Side-chain edits in a minibinder designed against the acetylase RimI

The target was the ribosomal protein S18 acetylase RimI from Streptomycetaceae, represented by this sequence: MAGRELRFAAYAPRPDARPDARPDPVSAVLAEATEEDVPVLGELQARARGGAAGDWADSIRRALGRRQSLVVTAKIAGEAVGYANAEFLPEHPVDRAPAGYYLTGVTVDPDWRRRGIATLLTRRRMDWIRERDAAVWCFVSARNGASLDLHRDLGFRRERPGASFQGVEFAGGEGWLLRADPPRA

The starting design was a minibinder of 67 residues: MKKQTKILAGRLKKEDGELLTYALAIEIEDGKVKKVTVWVSLEIPLEFKTVEEAKEYLKKTYGVDFK

Predicted complex (target, then binder):
């Protein structure tokens, strides 16, 4: 059953196929999403991941209604080419991943990949979380050395290995919970 | 007052090597269910008043069968 898992596909399978972060980034404007953005972002996610644009839009709209949630867009010449999510999640009752702010999704239009947009969206979400004096949490498959290296370069340290974090399991049975320390005031 | 929490958990359909799960945390006080919280992977947890409502949500939305 693939219902709401499409909305989590921000940690999409095959992170090892991620765009090379070295190309010069395009001029993209980053901003917090508004209600006006919701239909376009739903369509963007449906193009990128499949599924119904309306279902994606509903999920995005719910996130906009929460104080502890961020939806950030990347636009080039007024056109949305990517977006990303961060979300406060409570401690998970099974895998005991800690309560905190998680990087929960990033989507870049296939036509705009390998231009550094995903990295920009990630840094923007980290900044937003750090403005709240909170650690940034995420997790990466133990099989994905390139993603682990990228996150280390972004300031993440490995907190612990595990089979599941926040209800997400990994191919190969192992992932790493990652933490970037909160800033000093 | 006697408090306990029971956990029901299971897997959702696999997608491209990513394994998604659900969990129900059932809070019981003095023999009565007080709150049921449902986690589905990275989605924001949802609260229900009864186990039946939580199971129906999982069945309707994700096709989880509890029998």
């Amino acid at each position: 059953m693939a219902g709401r898992e499409l909305r989590f596909a921000a940690y999409a399978p095959r992170p090892d196929a991620r765009p090379d972060a070295r190309p010069d980034p395009v001029s993209a404007v980053l901003a917090e999403a508004t209600e006006e953005d919701v239909p376009v972002l739903g369509e963007l996610q449906a193009r990128a991941r499949g599924g119904a644009a309306g279902d994606w839009a509903d999920s995005i709209r719910r996130a906009l209604g929460r104080r502890q949630s961020l939806v950030v867009t990347a636009k080039i010449a007024g056109e949305a080419v990517g977006y990303a999510n961060a979300e406060f999640l409570p401690e998970h009752p099974v895998d005991r991943a800690p309560a905190g702010y998680y990087l929960t999704g990033v989507t870049v239009d296939p036509d705009w990949r390998r231009r550094g947009i995903a990295t920009l969206l990630t840094r923007r979400r980290m900044d937003w979380i750090r403005e709240r004096d909170a650690a940034v949490w995420c997790f990466v498959s133990a099989r994905n050395g390139a993603s682990l290296d990228l996150h280390r370069d972004l300031g993440f340290r490995r907190e612990r290995p595990g089979a599941s974090f926040q209800g997400v399991e990994f191919a190969g049975g192992e992932g790493w919970l990652l933490r970037a320390d909160p800033p000093r005031a | 007052m006697k408090k306990q929490t029971k956990i029901l958990a299971g897997r959702l359909k696999k997608e491209d090597g990513e394994l998604l799960t659900y969990a129900l945390a059932i809070e019981i006080e003095d023999g009565k269910v007080k709150k049921v919280t449902v986690w589905v992977s990275l989605e924001i947890p949802l609260e229900f008043k009864t186990v039946e409502e939580a199971k129906e949500y999982l069945k309707k939305t994700y096709g989880v069968d509890f029998k």

The site centered on target residues Gln166 to Glu169, where a loop ran into a strand. Thr21, on the binder's second strand, paired its backbone with that of target Gly167, while Arg11, on its first strand, formed a salt bridge with target Glu169. From a binder loop, Leu42 reached a patch formed by target Thr104, Phe139, Gln166 and Val168. Binder Trp39 and Pro45 rested against a target loop running from Pro90 to Val94.

All structures here were modeled rather than measured, so every effect on binding should be read as a prediction. Each candidate was made from the best design up to that point, called the template, and was compared with it.

The first candidate carried S41M, at a binder loop serine that hydrogen-bonded to the backbone of target Gly167. The predicted effect of S41M on binding was detrimental. The binder could no longer be placed reliably on the target, and the edit was dropped. Methionine lacks a hydroxyl and needs more room than serine, so it probably suited this close approach to the target's backbone poorly.

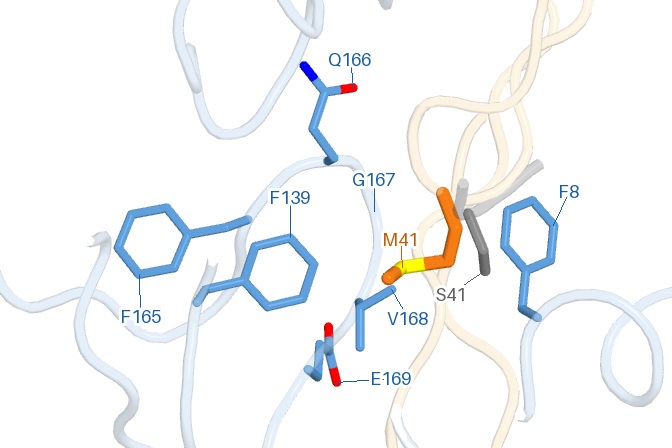
S41M near target Gln166, Gly167 and Val168, with the old side chain in gray, the new one in orange and target residues in blue. The close-ups each come from a single predicted structure, whose polar contacts are dashed; the text goes by what most predictions agree on, which may be fewer bonds.

The next candidate combined A23S, on the binder's second strand, with E43Y in the loop. Ala23 had only grazed target Pro93 and Val94, and Glu43 had been in similarly faint contact with target Arg7, Ser59 and Leu89. In the model, the pair seemed to hurt binding. No dependable complex emerged, and the template was retained. Such marginal contacts did not explain the loss, and neither edit could be singled out.

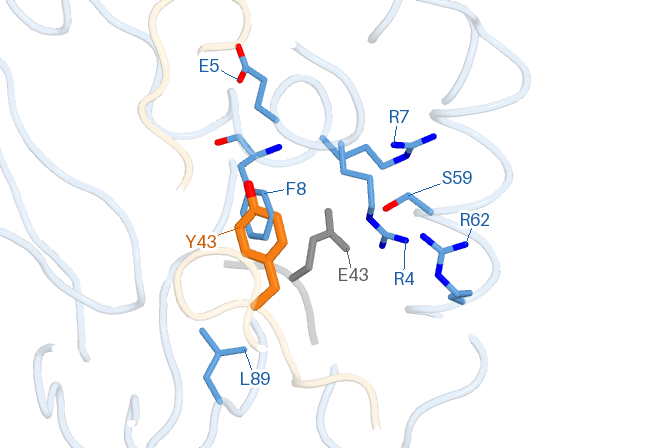
E43Y with target Arg7, Ser59 and Leu89.

Y57D replaced a tyrosine in the binder's helix that had no persistent contact with the target. The computed call on this edit was worse. The binding geometry became uncertain, and Tyr57 stayed. Exchanging a large aromatic group for a short, charged one with little helical tendency may have disturbed the binder's own fold.

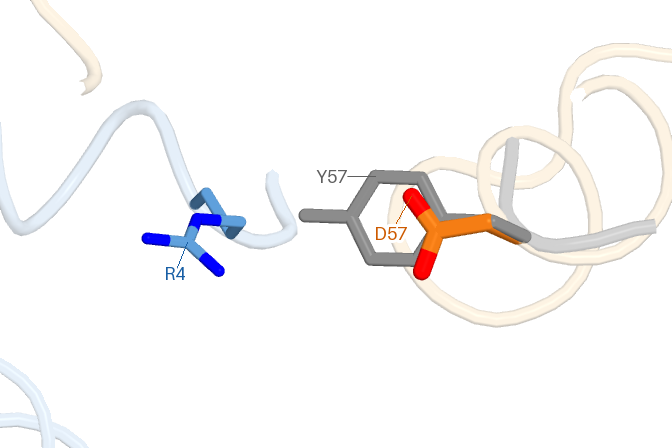
Y57D with target Arg4.

Another candidate paired W39Y with I44E. Trp39, on the binder's third strand, had lain against target His92 and Pro93, and Ile44, in the loop, against target Arg66 and Glu87. The thing to know about this pair was that it weakened the predicted interaction. The model gave no trustworthy arrangement, and the candidate was set aside. Glutamate might have sacrificed nonpolar packing and been repelled by target Glu87, but this comparison alone could not separate the edits.

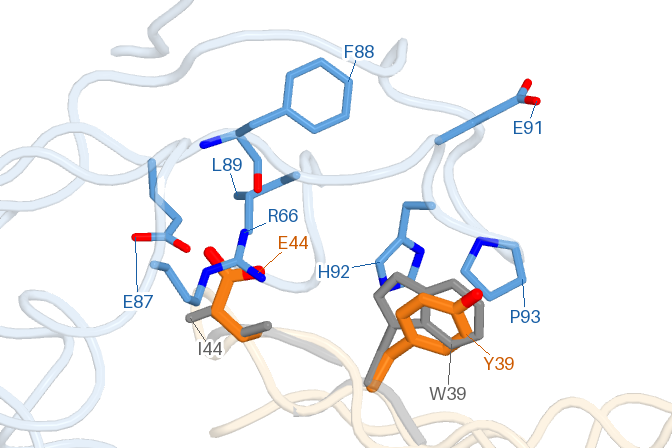
W39Y and I44E with target Arg66, Glu87, His92 and Pro93.

T21K changed the second-strand threonine that hydrogen-bonded to the backbone of target Gly167 and fitted against both that glycine and target Glu169. Predicted affinity for this candidate was classed as compromised. Its position on the target was unresolved, and Thr21 was kept. Threonine's branched side chain favors an extended backbone, and a long, flexible lysine probably supported the backbone pairing less well, despite the acidic residue nearby.

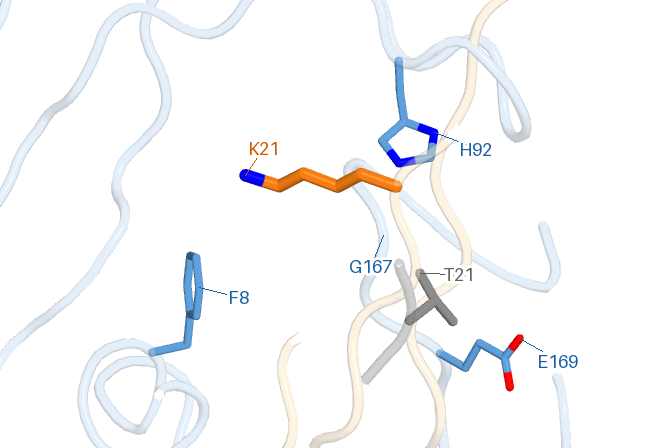
T21K with target His92, Gly167 and Glu169.

A23R altered the binder alanine at the fringe of target Pro93 and Val94. This variant's modeled affinity for the target decreased. No convincing docking was found, so the template stood. Arginine may have been too bulky or too polar beside these nonpolar residues. A dislike of polarity would also fit the earlier serine, although that edit had not been made alone.

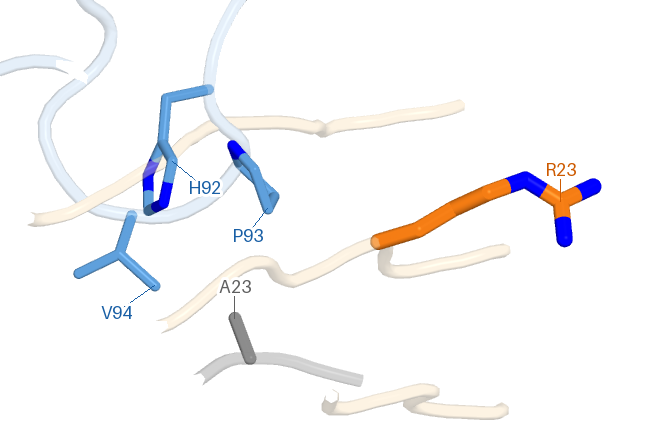
A23R with target His92, Pro93 and Val94.

D16Y lay in the loop between the binder's first and second strands, where the aspartate had no lasting target contact in this template. Its computed effect on binding was detrimental. The partners adopted no well-defined arrangement, and the edit was discarded. The contacts offered no explanation, though aspartate often suits tight turns and may have helped to shape this one.

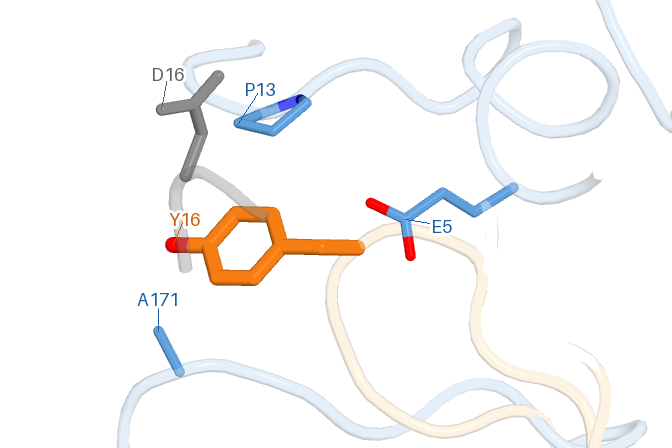
D16Y with target Glu5, Pro13 and Ala171.

G17V changed the adjacent binder glycine, which likewise made no regular contact with the target. The edit seemed to hurt predicted binding. It left the binder's placement in doubt and was not carried forward. Glycine can adopt backbone angles that valine tolerates poorly, so strain in the turn was a plausible cause.

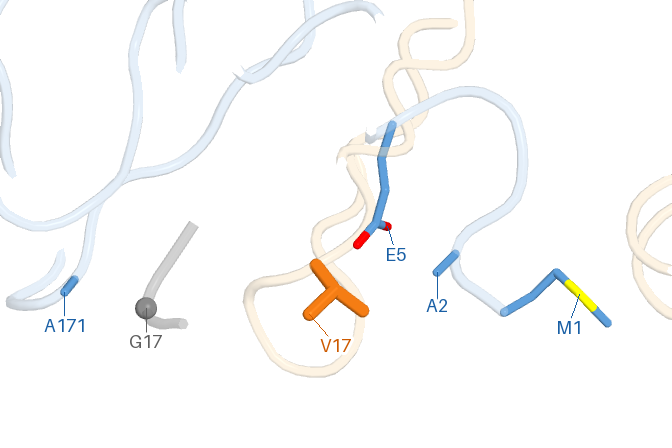
G17V with target Met1, Ala2, Glu5 and Ala171.

E43K reversed the charge of the binder loop glutamate that skimmed target Arg7, Ser59 and Leu89. Here the computed call was better, and the candidate became the template. The binder shifted, with Lys43 settling against target Tyr11. Binder Ser41 gained packing against target Gly167, and binder Leu42 gained a backbone-to-backbone hydrogen bond with target Gln166. Lysine's flexible chain and positive tip are both compatible with an aromatic ring, and the benefit may have come from reseating the whole loop. Merely removing the acid had not sufficed when tyrosine was tried here, albeit alongside A23S.

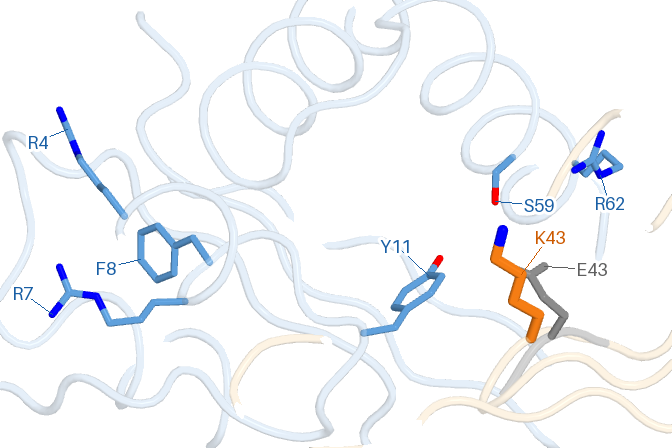
E43K with target Arg7, Tyr11 and Ser59.

W39Y was then made alone, replacing the binder tryptophan that still leaned on target His92 and Pro93. The main point about this edit was that it strengthened the modeled interaction, and it joined E43K in the template. The binder shifted again, and Tyr39 kept the contact with target Pro93 but not with His92. The smaller ring perhaps allowed a better overall fit while preserving aromatic packing against proline. This cast suspicion on I44E in the earlier pair, although the template had changed in between.

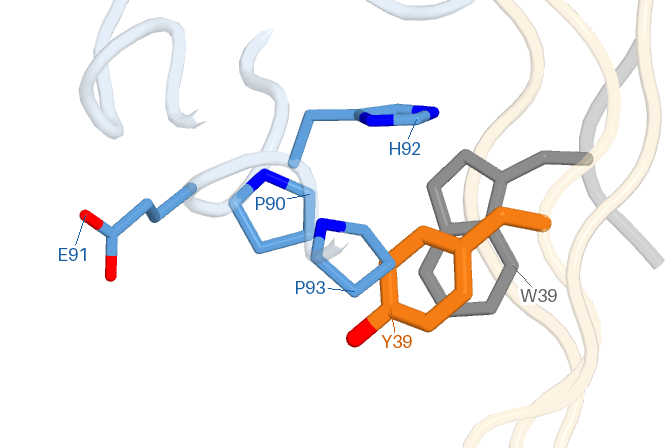
W39Y beside target Pro90, Glu91, His92 and Pro93.

The following candidate combined E15M and L42N. Glu15, on the binder's first strand, had no consistent target partner. Leu42 nestled against target Thr104, Phe139 and Val168 while bonding through its backbone to target Gln166. Expected affinity fell into the compromised class, and neither edit was kept. Met15 found no regular partner either. Asn42 retained the backbone bond and its other neighbors but lost target Phe139, and binder Ser41 lost its packing against target Gly167. A polar amide was probably a poor substitute for leucine beside a phenyl ring, though E15M could also have contributed.

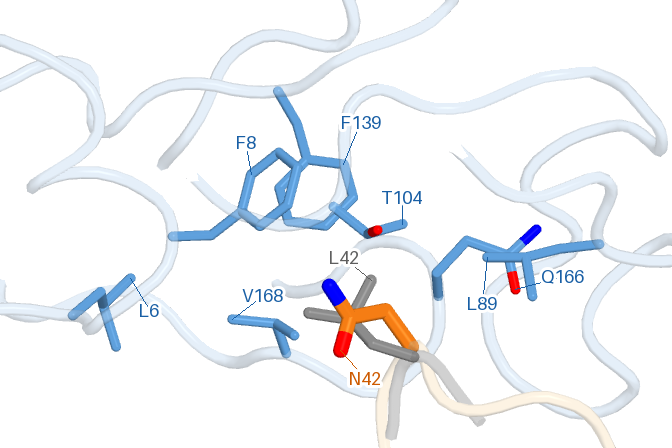
L42N with target Thr104, Phe139, Gln166 and Val168.

E18L and L19R were introduced together on the binder's second strand. Glu18 had touched target Val168, while Leu19 had lain against target Glu169 and paired with its backbone. The variant's predicted affinity increased, and both edits entered the template. Leu18 reached target Phe170 as well as Val168, and Arg19 kept the contacts of the leucine it replaced. Either added nonpolar packing or a more positive charge near target Glu169 could have helped, although Arg19 showed no salt bridge. Neither edit could be credited alone.

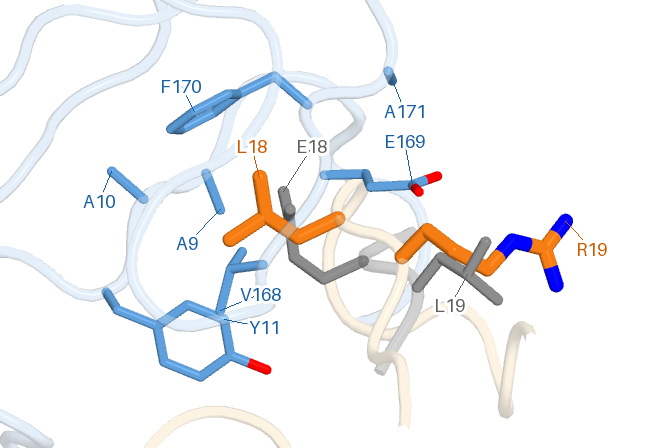
E18L and L19R with target Val168, Glu169 and Phe170.

D16A was next combined with L42V. In this template binder Asp16 formed a salt bridge with target Arg49, and Leu42 still met target Thr104, Phe139 and Val168 and the backbone of Gln166. The predicted effect on binding was severely detrimental. No credible binding mode remained, and the candidate was rejected. Alanine could not form the salt bridge, and valine was probably too short to fill leucine's place, but the share of each in the loss was unknown.

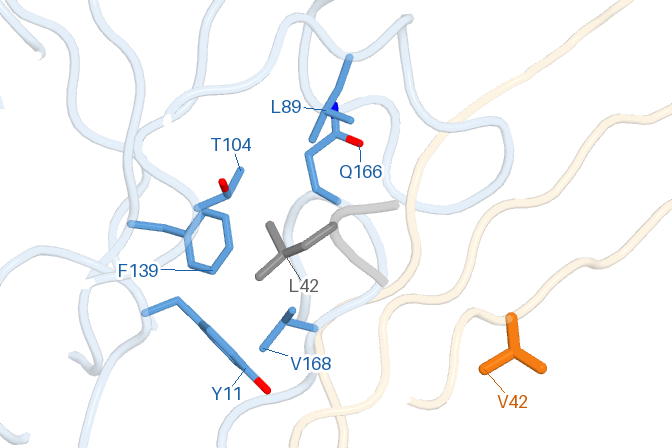
L42V with target Leu89, Thr104, Phe139 and Val168.

L42T changed only the binder leucine seated against target Thr104, Phe139 and Val168. By prediction, the edit seemed to hurt binding, and Leu42 was retained. Thr42 touched target Leu89, Thr104 and Phe139 but lost Val168 and the backbone bond to Gln166. Binder Ser41 also gave up its hydrogen bond and packing with target Gly167. New contacts elsewhere, including a salt bridge from binder Asp16 to target Arg7, did not compensate. Together with the asparagine and valine candidates, this suggested that leucine's length and nonpolar character helped hold the loop against the target.

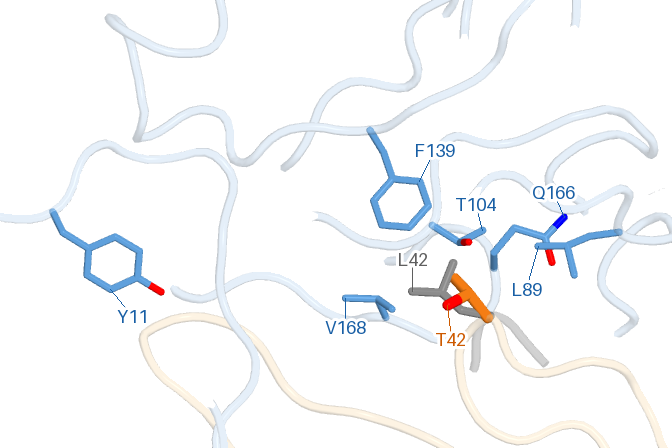
L42T with target Leu89, Thr104, Phe139, Gln166 and Val168.

L18Q placed a neutral, polar side chain where binder Leu18 had contacted target Val168 and Phe170. The computed call was no appreciable difference, and the template was unchanged. Gln18 kept the contact with target Val168 and lost that with Phe170, which therefore appeared dispensable. The earlier gain from E18L and L19R may have owed more to removing the glutamate's charge, to adding the arginine, or to both.

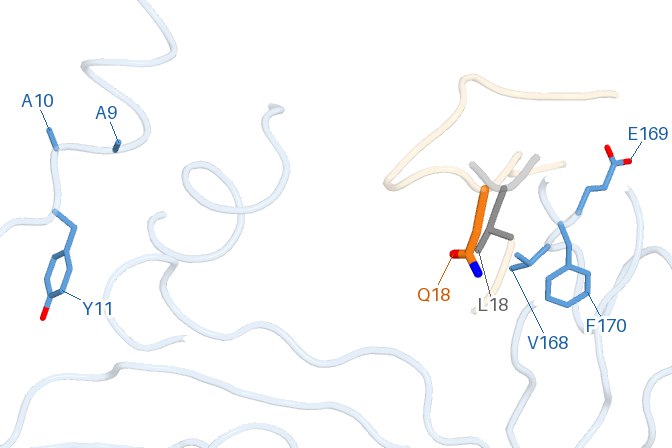
L18Q with target Val168, Glu169 and Phe170.

The best design overall carried E18L, L19R, W39Y and E43K. Its interface was modeled with confidence, and it was predicted to bind far better than the starting design. Its sequence was: MKKQTKILAGRLKKEDGLRLTYALAIEIEDGKVKKVTVYVSLKIPLEFKTVEEAKEYLKKTYGVDFK

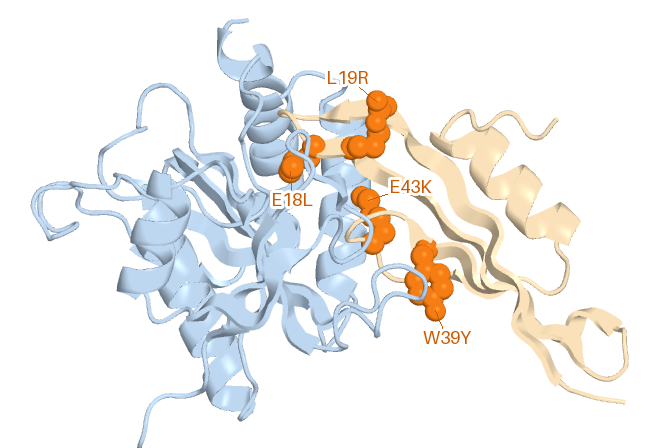
The whole final complex, with the target in pale blue, the binder in pale orange and the side chains that differ from the start as orange spheres.

Against this target, the predictions favored a binder that followed the backbone from Gln166 to Glu169, with hydrogen bonds from binder positions 19, 21, 41 and 42. They preferred threonine at 21, a small serine at 41 and leucine at 42, the last seated against target Thor104, Phe139 and Val168. Around this core they favored Tyr39 against target Pro93, Lys43 against target Tyr11, and an uncharged residue at 18 together with Arg19. Binder Ile44 and Pro45 supplied further packing, and salt bridges joined binder Arg11 to target Glu169 and binder Glu15 and Asp16 to target Arg49.

The predictions disfavored long side chains at binder positions 21, 23 and 41, shorter or polar ones at 42 and, less certainly, an acid at 44. They also favored preserving binder Asp16, Gly17 and Tyr57, whose replacement was costly even when they had no sustained contact with the target.